A valine on a β-strand marks the centre of this site on the UPF0102 protein FBZ88_12322 from Nitrospirillum. Its backbone offers hydrogen bonds, while its side chain lies near a largely nonpolar stretch of helix, with charged loops on either side.

Target sequence: MTRSERLARKTQKGRSGERLGRWAEAWCRLALRLKGYRVLASRCRTPAGEIDIVAARGDLLVIVEVKARPTEDLGHLAASLAQWRRLERAAGLYVAARPRLARHAVRFDLMIVRPRRWPLHRPDAWRPS

Starting binder, a 124-residue nanobody: QVKLEESGGGSVQTGGSLRLTCAASGRLSGSLPMGWFRQAPGKEREFVSGIGYFGGPFGYADSVKGRFTISRDNAKNTVDLQMNSLKPEDTAIYYCAARWSSSDPYSPSSYRYWGQGTQVTVSS

The structures and outcomes here all come from computational prediction, and real binding may differ. Numbering runs sequentially along each chain, without an antibody numbering scheme.

That valine is target Val106, and its backbone pairs with Ser31 in the binder's CDR1. Nearby, binder Pro33 rests on target residues 103 to 105. From CDR2, Tyr53 and Phe54 reach the helix and strands, while Arg99 of CDR3 forms a salt bridge with target Asp59. Each mutant is compared with the parent sequence, the best design up to that point.

## Mutant 1: positions 27, 33 and 58

Arg27Glu/Pro33Phe/Phe58Tyr is a much poorer predicted binder. In the parent, Arg27 lies against the like-charged target Arg127, Pro33 fits against target Arg103, His104 and Ala105, and Phe58 also touches that Arg103. The mutant cannot be placed reliably on the target. Glutamate should suit a neighbouring arginine, so the bulky ring at 33 is a plausible culprit, though the changes cannot be separated.

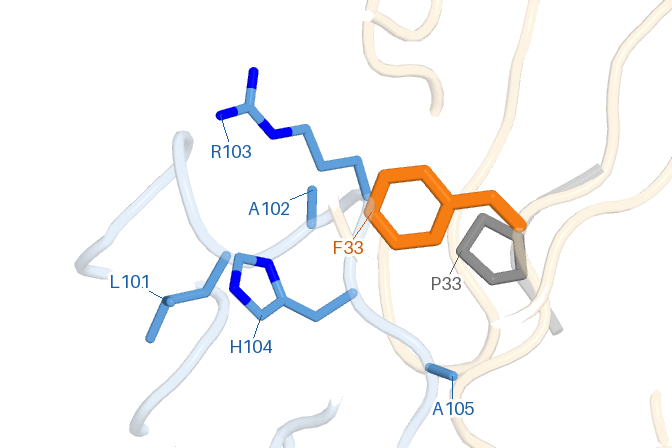
Pro33Phe laid onto the earlier pose beside target Arg103, His104 and Ala105, with the old side chain gray, the new one orange and the target blue. Throughout, dashed lines are the polar contacts of just the one model drawn; the text goes by what most predictions agree on, which may be fewer bonds.

## Mutant 2: positions 27 and 33

With Arg27Ile/Pro33Leu, the modelled interaction gets weaker. Removing the positive charge beside target Arg127 is not enough to help this mutant, which has no dependable pose. Leucine preserves the nonpolar character of position 33, but lacks the compact ring that restrains the binder's backbone.

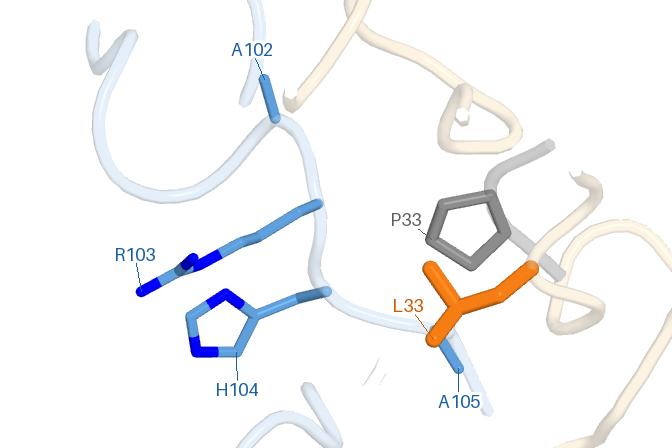
Pro33Leu beside target Ala102, Arg103, His104 and Ala105.

## Mutant 3: positions 31 and 56

Ser31Arg/Gly56Glu is predicted to stabilize the complex and becomes the parent sequence. Binder Arg31 keeps the backbone hydrogen bond to target Val106, adds side-chain packing against Val106 and Arg127, and forms a salt bridge with target Asp124. In CDR2, Glu56 rests on target Ala96, where glycine only grazed target Ala102. The longer side chains seem to add enough contact to outweigh the repulsion between Arg31 and target Arg127.

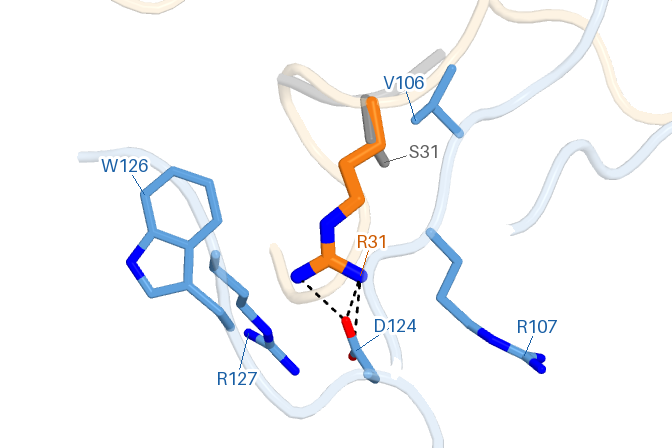
Ser31Arg with target Val106, Arg107, Asp124, Trp126 and Arg127.

## Mutant 4: positions 33, 53 and 54

The modelled interface deteriorates sharply with Pro33Ile/Tyr53Thr/Phe54Leu. The parent's Tyr53 hydrogen-bonds to target Glu88 and contacts Val106, Phe108 and Pro128, while its Phe54 covers target Ala91, Gly92, Val95, Val106 and Phe108. No convincing arrangement emerges for the mutant. Shrinking both aromatics probably leaves this surface poorly covered, and the proline is lost as well.

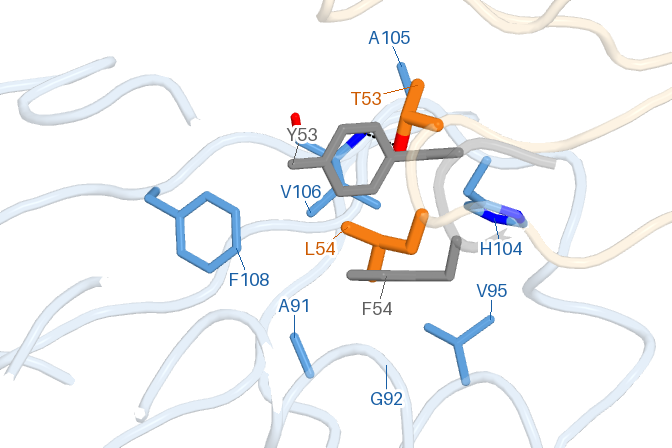
Phe54Leu and Tyr53Thr near target Ala91, Gly92, Val95, Val106 and Phe108.

## Mutant 5: positions 54, 100 and 102

Phe54Met/Trp100Phe/Ser102Glu brings a large predicted loss, and its position on the target is uncertain. Flexible methionine replaces the flat ring against the target helix. In the parent's CDR3, Trp100 only brushes target Asp59, but Ser102 hydrogen-bonds to it. Glutamate would put a negative charge beside that acid, a second possible cause.

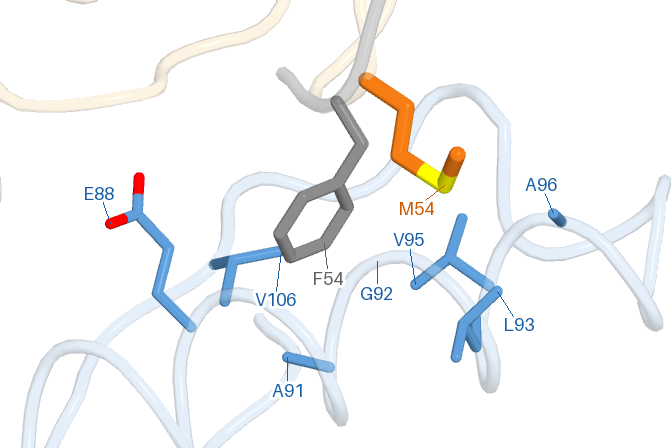
Phe54Met with target Glu88, Ala91, Gly92, Val95 and Val106.

## Mutant 6: positions 29, 101 and 106

For Ser29Asn/Ser101Arg/Tyr106Arg, the modelled interaction gets stronger, and all three changes carry forward. None of the new side chains touches the target consistently, and binder position 101 even gives up a backbone hydrogen bond to target Asp59. The contacts do not explain the gain.

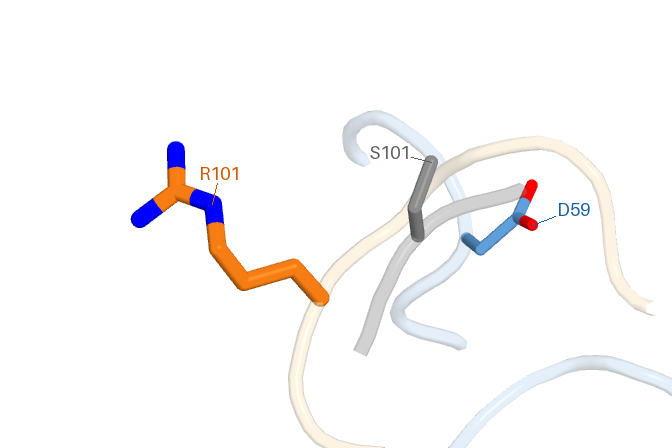
Ser101Arg and target Asp59.

## Mutant 7: positions 103 and 111

Ser103Gly/Tyr111Trp is a better predicted binder and takes over as the parent sequence. Neither of these CDR3 positions makes a lasting target contact before or after. However, binder Trp100 now lies against target Asp59 and Arg103, while binder Arg99 loses its hydrogen bond to the backbone of that Arg103. The benefit may be indirect, with a reshaped loop presenting the tryptophan more effectively.

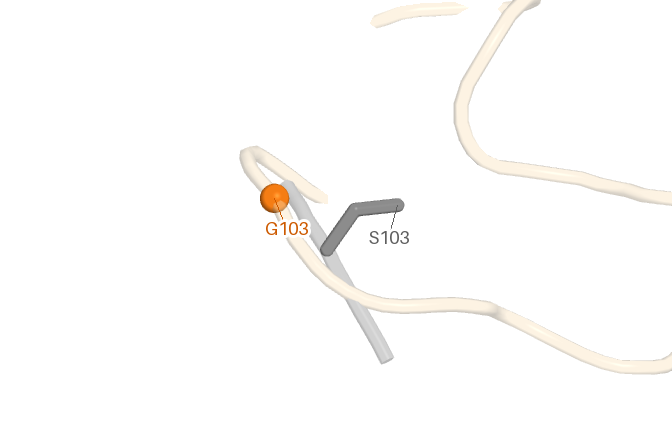
Ser103Gly, with no target residue close enough to be drawn.

## Mutant 8: positions 31, 100 and 101

Arg31Ser/Trp100Leu/Arg101Ser is predicted to destabilize the complex. Binder Ser31 retains the backbone pairing with target Val106, but loses the salt bridge to Asp124 and the packing on Arg127 and Pro128. Binder Leu100 does not keep tryptophan's contacts with target Asp59 and Arg103, and position 101 remains marginal. Although binder Arg99 regains its salt bridge to Asp59, this apparently cannot make up for shortening two large contacting side chains.

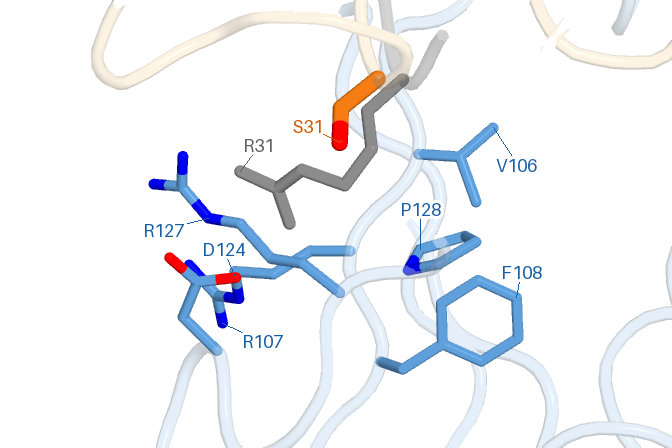
Arg31Ser with target Val106, Phe108, Asp124, Arg127 and Pro128.

## Mutant 9: positions 29 and 101

Asn29His/Arg101Leu gives a predicted gain and is adopted as the parent sequence. Binder His29 just grazes target Arg127, and Leu101, like the arginine before it, scarcely reaches target Asp59. The clearer differences lie elsewhere: binder Arg99 bridges to Asp59, Trp100 extends onto target His104, and binder Pro105 meets target Arg103. The Arg99 bridge returns in both mutants that remove Arg101, suggesting that the second arginine interferes with it.

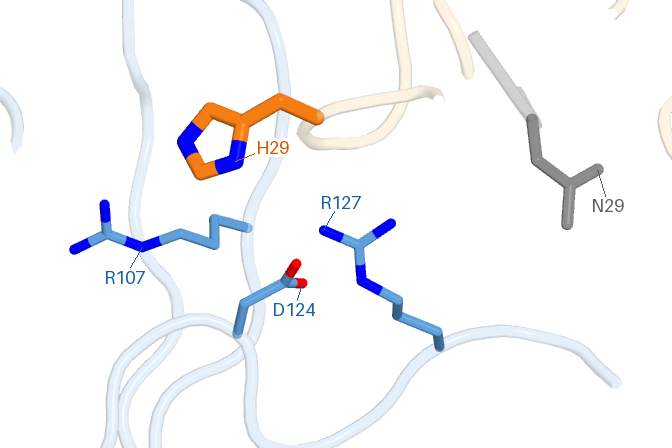
Asn29His near target Arg107, Asp124 and Arg127, with the old binder laid onto the new pose.

## Mutant 10: positions 52 and 99

Gly52Ser/Arg99Tyr makes the modelled interaction far weaker, leaving no trustworthy pose. Tyrosine cannot replace the charge pairing of binder Arg99 with target Asp59. Binder Gly52 has only a glancing contact with target Ala102, but a side chain there might disturb the adjacent CDR2 aromatics.

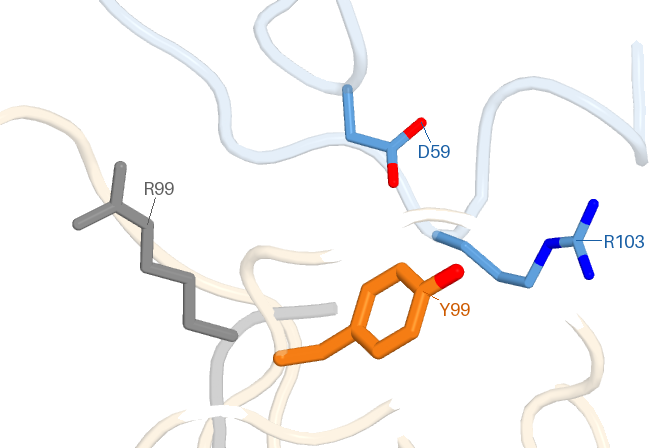
Arg99Tyr beside target Asp59 and Arg103.

## Mutant 11: positions 29 and 103

His29Met/Gly103Tyr is predicted to destabilize the complex considerably. Faint contacts with target Arg127 and Arg103 disappear, and neither new side chain finds a steady partner. In the current parent, binder Arg31 forms its salt bridge with target Glu88, packs against Phe108 and hydrogen-bonds to the Trp126 backbone. The mutant loses all three contacts. Arg31 now touches target Arg107, and binder Arg27 gains a backbone hydrogen bond to target Arg127 while approaching its like charge. Displacement of Arg31 may account for much of the loss.

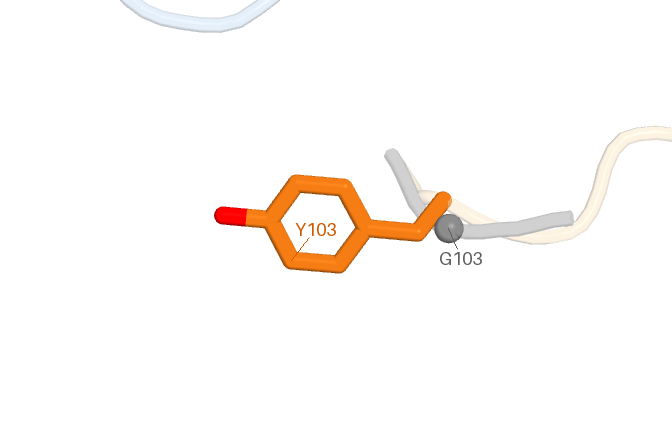
Gly103Tyr, with no target residue within drawing distance.

## Mutant 12: positions 53, 54 and 105

Under Tyr53Pro/Phe54Met/Pro105Lys, the modelled interface deteriorates greatly. Binder Pro53 touches target Val106 but cannot hydrogen-bond to Glu88. Met54 contacts target Glu88, Gly92 and Val106, missing the Ala91 and Val95 that phenylalanine covered. Binder Lys105 loses proline's contact with target Arg103, perhaps through charge repulsion. Binder Arg31 also comes away from target Val106 and Trp126, and scattered new contacts do not appear to compensate.

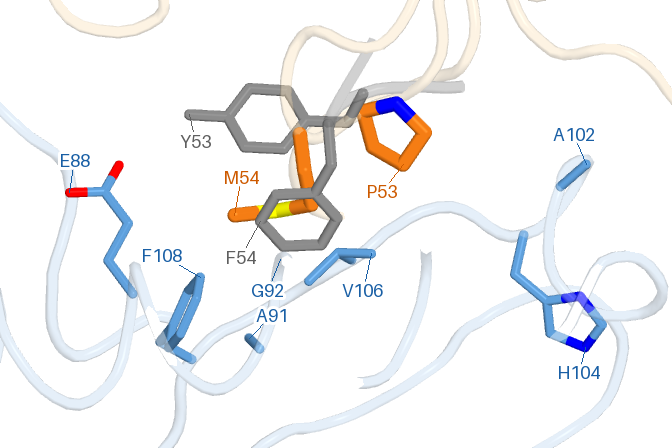
Phe54Met and Tyr53Pro with target Glu88, Ala91, Gly92, Val106 and Phe108.

## Mutant 13: positions 33 and 58

A large predicted loss follows Pro33Leu/Phe58Ile. In the parent, Pro33 and Phe58 together cover target Ala102 through Ala105, both touching Arg103. With branched aliphatic side chains, no reliable complex is predicted. Hydrophobicity is preserved, so shape probably matters along this stretch.

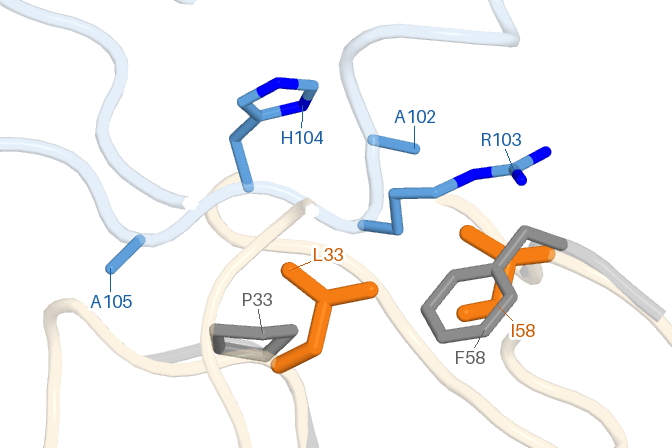
Pro33Leu and Phe58Ile laid onto the earlier pose beside target Ala102, Arg103, His104 and Ala105.

## Mutant 14: positions 28 and 53

Leu28Ile/Tyr53Ser is a far poorer predicted binder. Binder Ile28 gains a backbone hydrogen bond to target Arg127, which leucine hardly touched. Ser53 bonds to the backbone of target His104 and contacts Val106, but the link to Glu88 is gone. Binder Phe54 picks up target Phe108, while Arg31 loses its Val106 packing and Trp126 bond, and Glu56 leaves target Ala96. Tyrosine's reach may help hold the surrounding contacts in place.

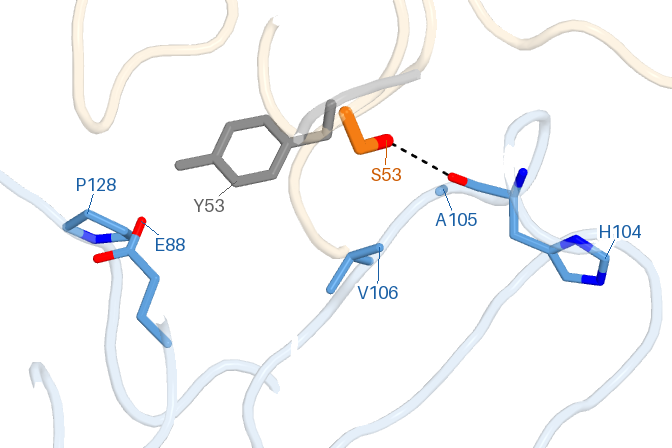
Tyr53Ser with target Glu88, His104, Ala105, Val106 and Pro128.

## Mutant 15: positions 32, 33 and 101

With Leu32Ile/Pro33Ile/Leu101Tyr, the modelled interaction gets much weaker and the pose is unresolved. The parent's Leu32 and Leu101 only skim target Ala105 and Asp59, respectively, so Pro33 is the one substantial contact changed. Every mutant that replaces this proline lacks a dependable pose, although each carries other changes too.

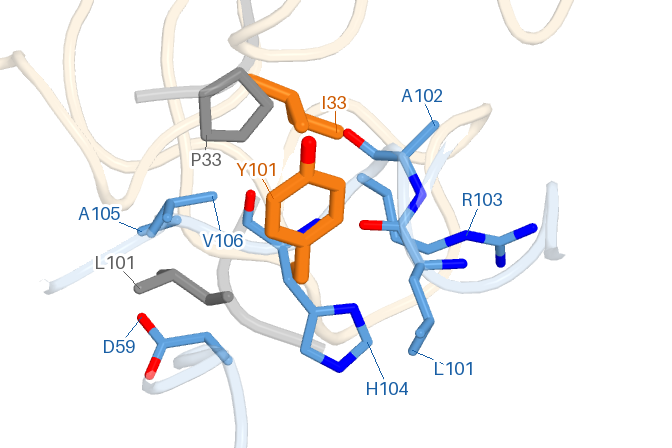
Leu101Tyr and Pro33Ile laid onto the earlier pose near target Asp59, Arg103, His104 and Ala105.

## Mutant 16: positions 31 and 53

Arg31Ile/Tyr53Arg is predicted to destabilize the complex severely, with no credible placement on the target. Both of the parent's polar links to target Glu88 are changed at once. Isoleucine lacks the charge and length with which Arg31 reaches Glu88 and the Trp126 backbone. Arginine at 53 could in principle pair with the acid, but it does not rescue this mutant.

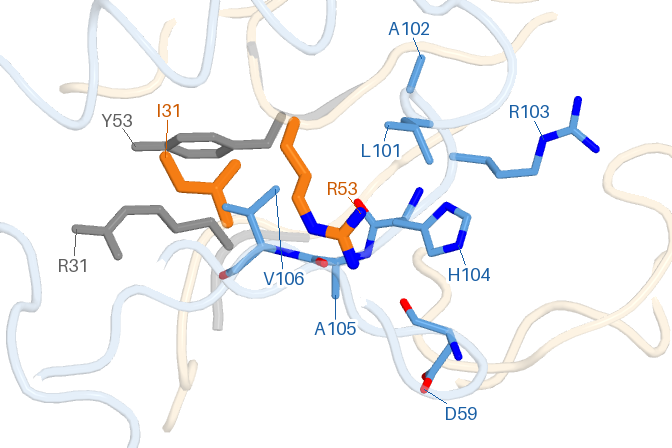
Arg31Ile and Tyr53Arg laid onto the earlier pose, with target Asp59, Arg103, His104, Ala105 and Val106.

## What the site asks of a binder

The best design is mutant 9, a far better predicted binder than the start. Its confidently modelled interface comes with Ser29His/Ser31Arg/Gly56Glu/Ser101Leu/Ser103Gly/Tyr106Arg/Tyr111Trp.

Final sequence: QVKLEESGGGSVQTGGSLRLTCAASGRLHGRLPMGWFRQAPGKEREFVSGIGYFGEPFGYADSVKGRFTISRDNAKNTVDLQMNSLKPEDTAIYYCAARWLSGDPRSPSSWRYWGQGTQVTVSS

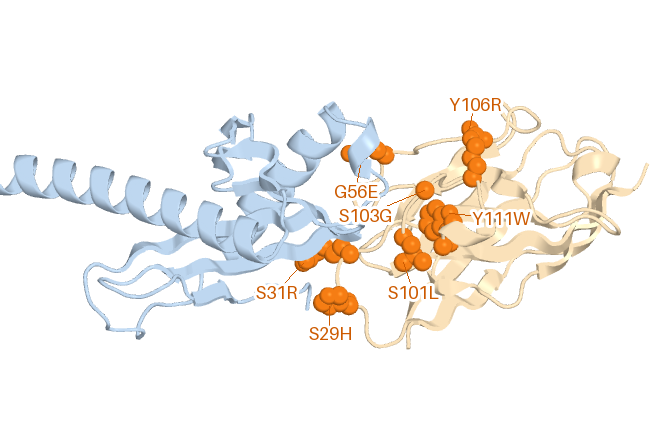
The whole final complex, with the target pale blue, the binder pale orange and side chains that differ from the start as orange spheres.

Because every mutant combines changes, individual preferences remain inferences. In CDR1, the predictions favor a long, positive side chain at 31. Arginine there pairs its backbone with target Val106, bridges to Glu88 and lies across Val106, Phe108, Trp126 and Pro128. They also favor a compact proline at 33 against target residues 103 to 105.

In CDR2, the preference is for aromatics: Tyr53 to reach target Glu88, Phe54 to cover Ala91, Gly92, Val95 and Val106, and Phe58 against Ala102 and Arg103. Binder Glu56 adds contact with target Ala96. In CDR3, the favored arrangement has Arg99 paired with target Asp59, the broad ring of Trp100 over Asp59, Arg103 and His104, and Pro105 against that same arginine.

The predictions argue against replacing binder Pro33, shrinking the aromatics or removing the charge at 31 or 99. More tentatively, they discourage an acid near target Asp59 and a bulky residue at binder position 103, where glycine may help shape the loop.